# Shaping a nanobody against a pyridoxamine 5'-phosphate oxidase family protein

The target, from Actinomycetes and possibly one domain of a larger protein: MTGARLTELGRDEALKLLGSVELGRIVFTEHALPAIRPVNHIVDDEDVIIRSHTGAALTSSVDTVVAYEADDIDPRTHTGWSVIITGIARKVTDEAAIARYERALQPWVDRSMDQVLRIHAEFVTGFTLTGGPRG

The starting nanobody: QVQLVESGGGLVQPGGRLRLSCAASGFTFSTAHMQWYRQSPGTERELVAAINPYNLKTDYGDSVKGRFTISRDNAKTTVYLEMNSLKPEDTATYYCSAWRRLEDYWGRGTQVTVSS

The site combines helical target residues (L15, K16, G19, S20, R100, Y101, R103, A104), a strand (I42, V43, D44) and loop residues (E22, D45, P107). Numbering is sequential along each chain and follows no antibody scheme. Every structure and outcome here is computed, and nothing has been measured.

Each round makes substitutions in the nanobody and is compared with the parent, the best design so far.

## Round 1: Y54->R and K57->R

Both positions are in CDR2. Y54 lies against target K16, G19 and V43 and hydrogen-bonds to the D45 backbone, while K57 forms a salt bridge with target E22.

The pair ranks far worse. The model finds no reliable placement for the nanobody, so we cannot apportion blame between the arginines.

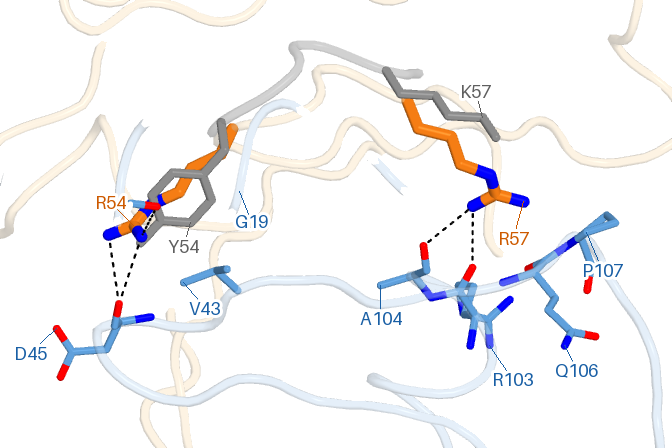
Y54->R and K57->R near target G19, V43, D45 and R103, with old side chains gray, new ones orange and target residues blue. Throughout, dashed lines are the polar contacts of just the one model drawn; the text counts only contacts that most of the models share.

## Round 2: Y54->G

This removes the ring that spans target K16, G19 and V43.

The modelled interface deteriorates sharply, leaving no convincing pose. Glycine offers no side chain to pack and loosens the backbone, and either could matter.

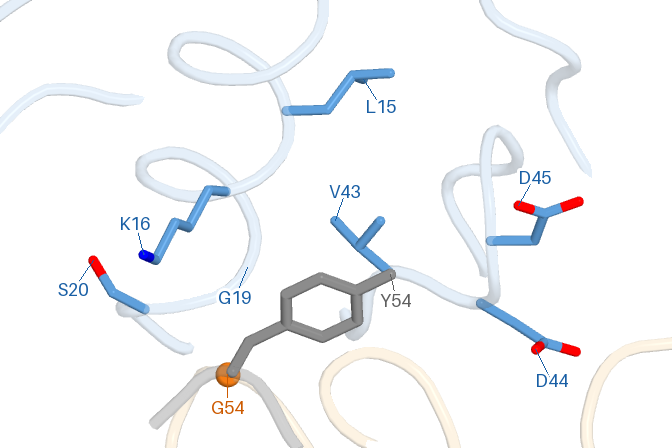
Y54->G beside target K16, G19, V43 and D45.

## Round 3: N55->Y

Next along CDR2, N55 rests on target S20.

By the model, this variant is much less likely to bind, and its position is uncertain. There may be too little room for a ring against that helix.

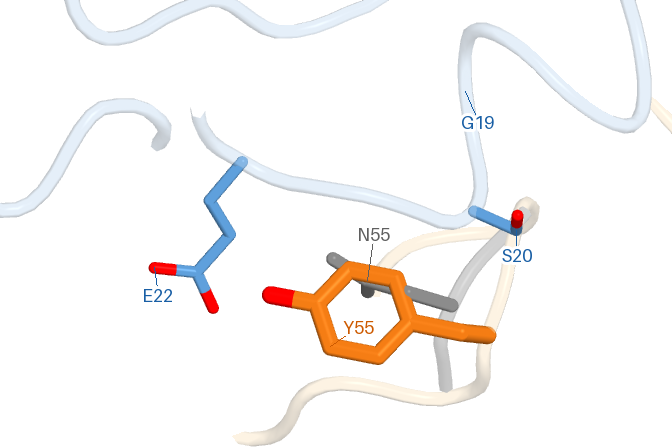
N55->Y, laid onto the parent's pose, near target G19, S20 and E22.

## Round 4: H33->Y and R101->K

H33, in CDR1, hydrogen-bonds to the backbone of target V43. R101, in CDR3, forms salt bridges with target D45 and D47, and its backbone bonds to target D44 and R100.

The design ranks better and becomes the parent. Y33 keeps the V43 bond and adds packing on target A104. K101 holds on to D44 and D45 but gives up D47 and R100, and K57 stops packing on target E22. Tyrosine's longer reach may help, though the two substitutions cannot be separated.

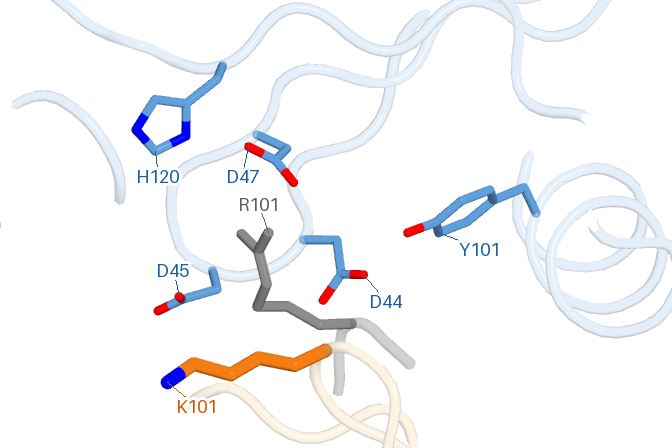
R101->K among target D44, D45, D47 and Y101.

## Round 5: S30->G

S30, in CDR1, only grazes target K16.

The ranking is essentially unchanged, and the parent stays. Glycine makes no consistent contact, which suggests the serine contributes little.

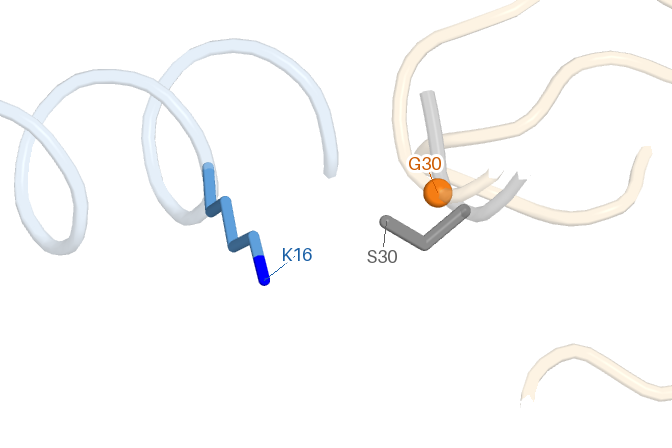
S30->G near target K16.

## Round 6: Y54->E

An acid replaces the tyrosine that covers target K16, G19 and V43.

The modelled interface deteriorates. E54 touches K16 and G19 but loses V43, and forms no salt bridge with the lysine. Elsewhere, nanobody Y33, N52 and L102 gain contacts with target I42, A104 and A97, respectively. These apparently do not make up for losing the aromatic ring.

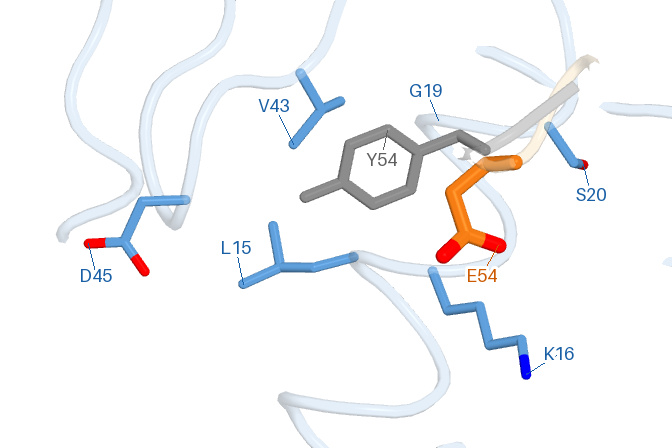
Y54->E beside target K16, G19 and V43.

## Round 7: K101->G

The nanobody's K101 packs and pairs its charge with target D45, and its backbone bonds to target D44.

The glycine variant is more likely to bind, by the model, and takes over as parent. The salt bridge is gone, but the backbone now bonds to both target D44 and R100. K57 regains its packing on target E22, while Y33 loses target A104. I infer that the main chain does the useful work at 101, and that glycine lets the loop settle more comfortably.

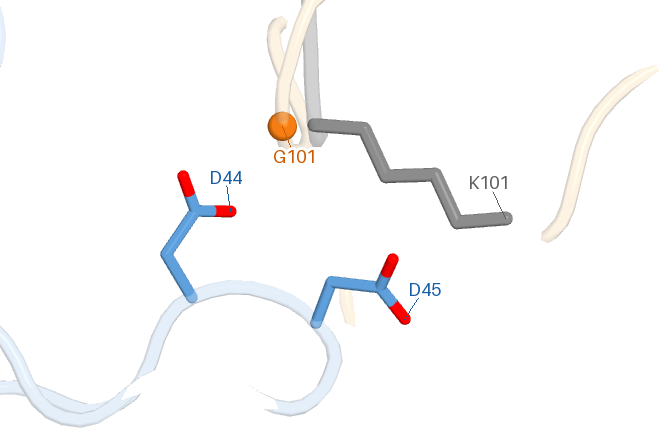
K101->G next to target D44 and D45.

## Round 8: Y54->R and G101->H

Y54 sits on target K16, G19 and V43, and G101 meets target D44 and R100 through its backbone.

Together the substitutions rank far worse. R54 keeps G19 and V43 and bonds to the D45 backbone, but loses K16, perhaps through like-charge repulsion. H101 retains the backbone bonds and packs on D45, while nanobody L47 and Y60 pick up target W108. The added contacts bring no net benefit, and either substitution could be responsible.

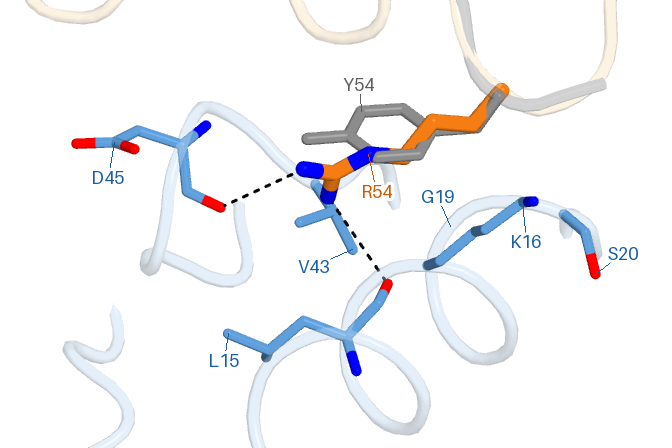
Y54->R beside target K16, G19, V43 and D45.

## Round 9: N52->D and W99->Y

N52, in CDR2, brushes target G19 and I42. W99, in CDR3, nestles among target D44, R100, Y101 and A104.

The modelled interface deteriorates badly, with no dependable pose. Tyrosine may underfill the tryptophan's space, or the new charge may sit poorly near I42; this round cannot say which.

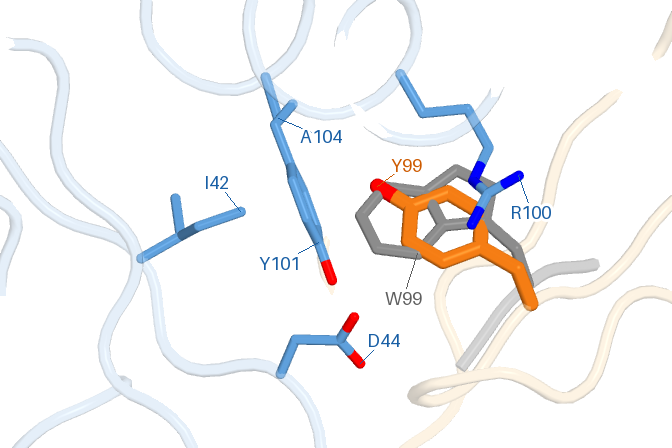
W99->Y among target D44, R100, Y101 and A104.

## Round 10: Y33->L and D59->G

Y33 supplies the hydrogen bond to the target V43 backbone. In this parent, CDR2's D59 leans on target P107.

The design ranks far worse and cannot be placed with confidence. Leucine's side chain cannot hydrogen-bond and glycine has none to pack, so both changes are plausible causes.

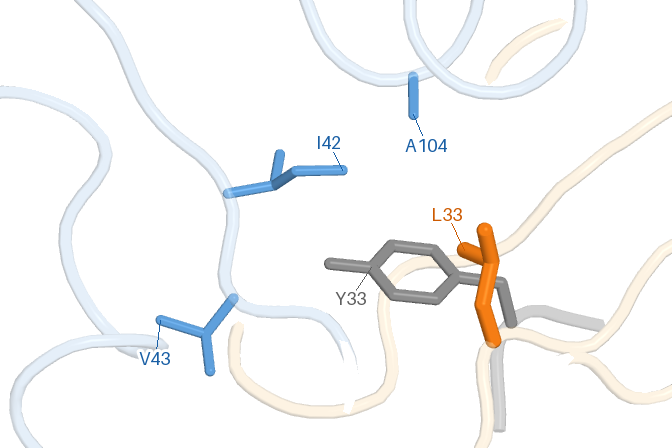
Y33->L near target I42, V43 and A104.

## Round 11: Y33->F and Y54->P

One tyrosine loses the hydroxyl that bonds to target V43. The other, lying across target K16, G19 and V43, becomes proline.

The model makes binding much less likely. F33 packs on target I42, D44 and A104, and P54 on G19 and S20, so neither holds V43. N52 gains a bond to the target A104 backbone, while G101 loses its bond to target R100. Letting go of V43 may be the cost, though proline could also distort CDR2.

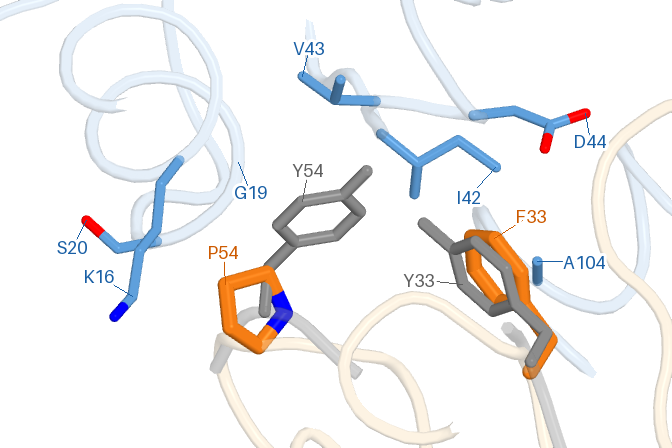
Y33->F and Y54->P around target G19, S20, I42, V43 and A104.

## Round 12: G101->W

The largest side chain goes onto the glycine whose backbone bonds to target D44 and R100.

It ranks far worse. W101 preserves both bonds, adds one to target D47 and packs on target R118, so the contacts alone do not explain the drop. As round 7 suggests, the loop may prefer glycine's small size and backbone freedom.

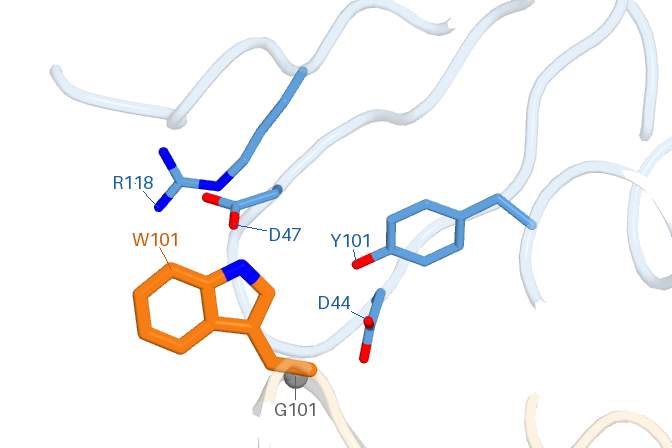
G101->W among target D44, D47, Y101 and R118.

## Round 13: Y54->L and G101->K

Leucine replaces the ring on target K16, G19 and V43, and lysine returns to the position backbone-bonded to target D44 and R100.

The modelled interface deteriorates steeply. L54 misses K16, whereas K101 keeps the backbone bonds and restores the D45 salt bridge. Y33 regains target A104, but W99 loses target D44 and nanobody D104 loses its salt bridge to target R100. Lysine already trailed glycine in round 7; leucine's share is unknown.

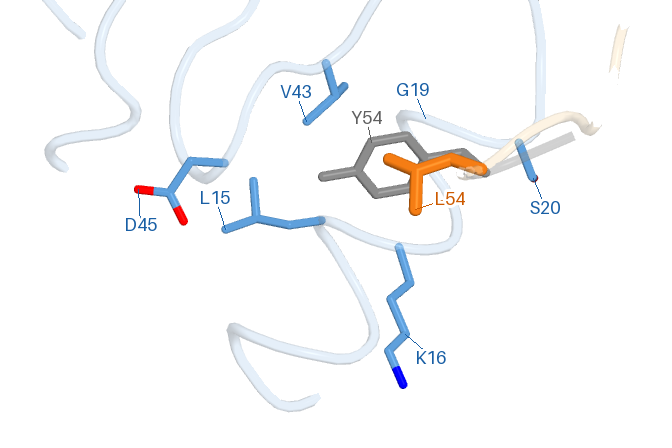
Y54->L beside target K16, G19 and V43.

## Round 14: Y54->H

A smaller, more polar ring takes tyrosine's place over target K16, G19 and V43.

This variant is far less likely to bind, by the model. H54 packs on G19 and V43 and bonds to the V43 backbone, and Y33 touches target A104, but K16 is lost. Histidine seems too small to cover the whole patch.

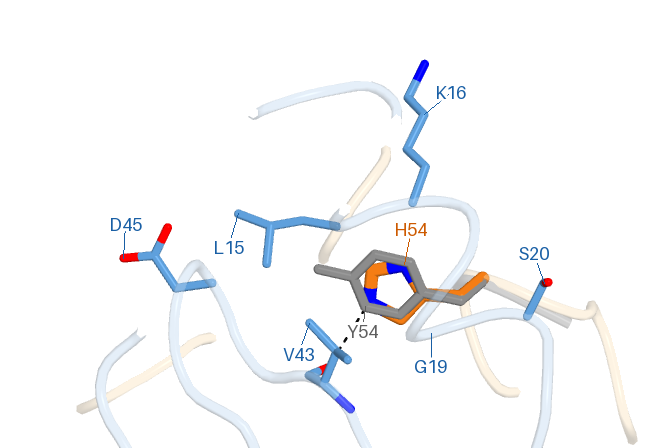
Y54->H beside target K16, G19 and V43.

## Round 15: N55->W

Tryptophan replaces the asparagine resting on target S20.

The ranking is far worse, and no trustworthy pose emerges. Taken with round 3, this suggests that bulky aromatics do not fit here.

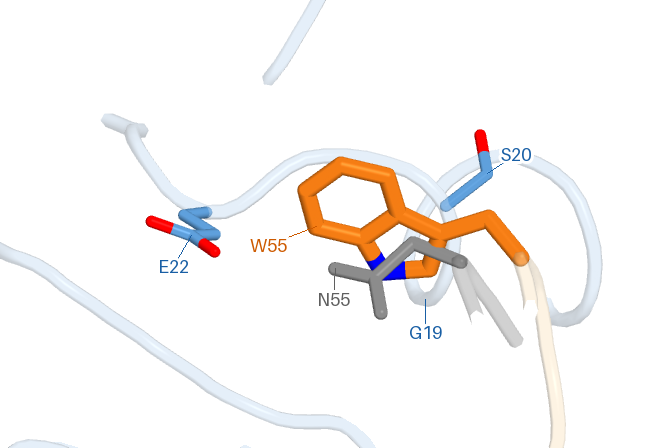
N55->W near target G19, S20 and E22.

## What this target wants from a binder

The best design comes from round 7 and carries H33->Y and R101->G. It ranks far better than the start, and its predicted interface is moderately confident.

Its sequence: QVQLVESGGGLVQPGGRLRLSCAASGFTFSTAYMQWYRQSPGTERELVAAINPYNLKTDYGDSVKGRFTISRDNAKTTVYLEMNSLKPEDTATYYCSAWRGLEDYWGRGTQVTVSS

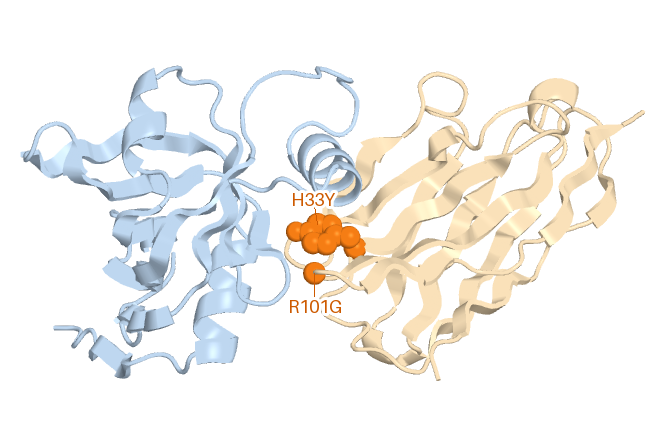
The final complex, with the target pale blue, the nanobody pale orange and the changed positions as orange spheres.

The predictions favor tyrosine at nanobody position 54, the only residue tried there that spans target K16, G19 and V43. They favor glycine at 101, with its backbone bonded to target D44 and R100. At 33 they point to a hydrogen-bonding ring directed at the V43 backbone, although that position never changes alone.

Nanobody W99 packs among target D44, R100, Y101 and A104, and N55 provides a compact contact with S20. Salt bridges join nanobody K57 to target E22, nanobody R100 to target D45, and nanobody D104 to target R100. Nanobody L47 and D59 rest on target R103 and P107. Apart from N55, none of these is tested individually.

The model argues against replacing Y54, putting large rings at 55, or adding bulk at 101, even when the new side chain makes extra contacts.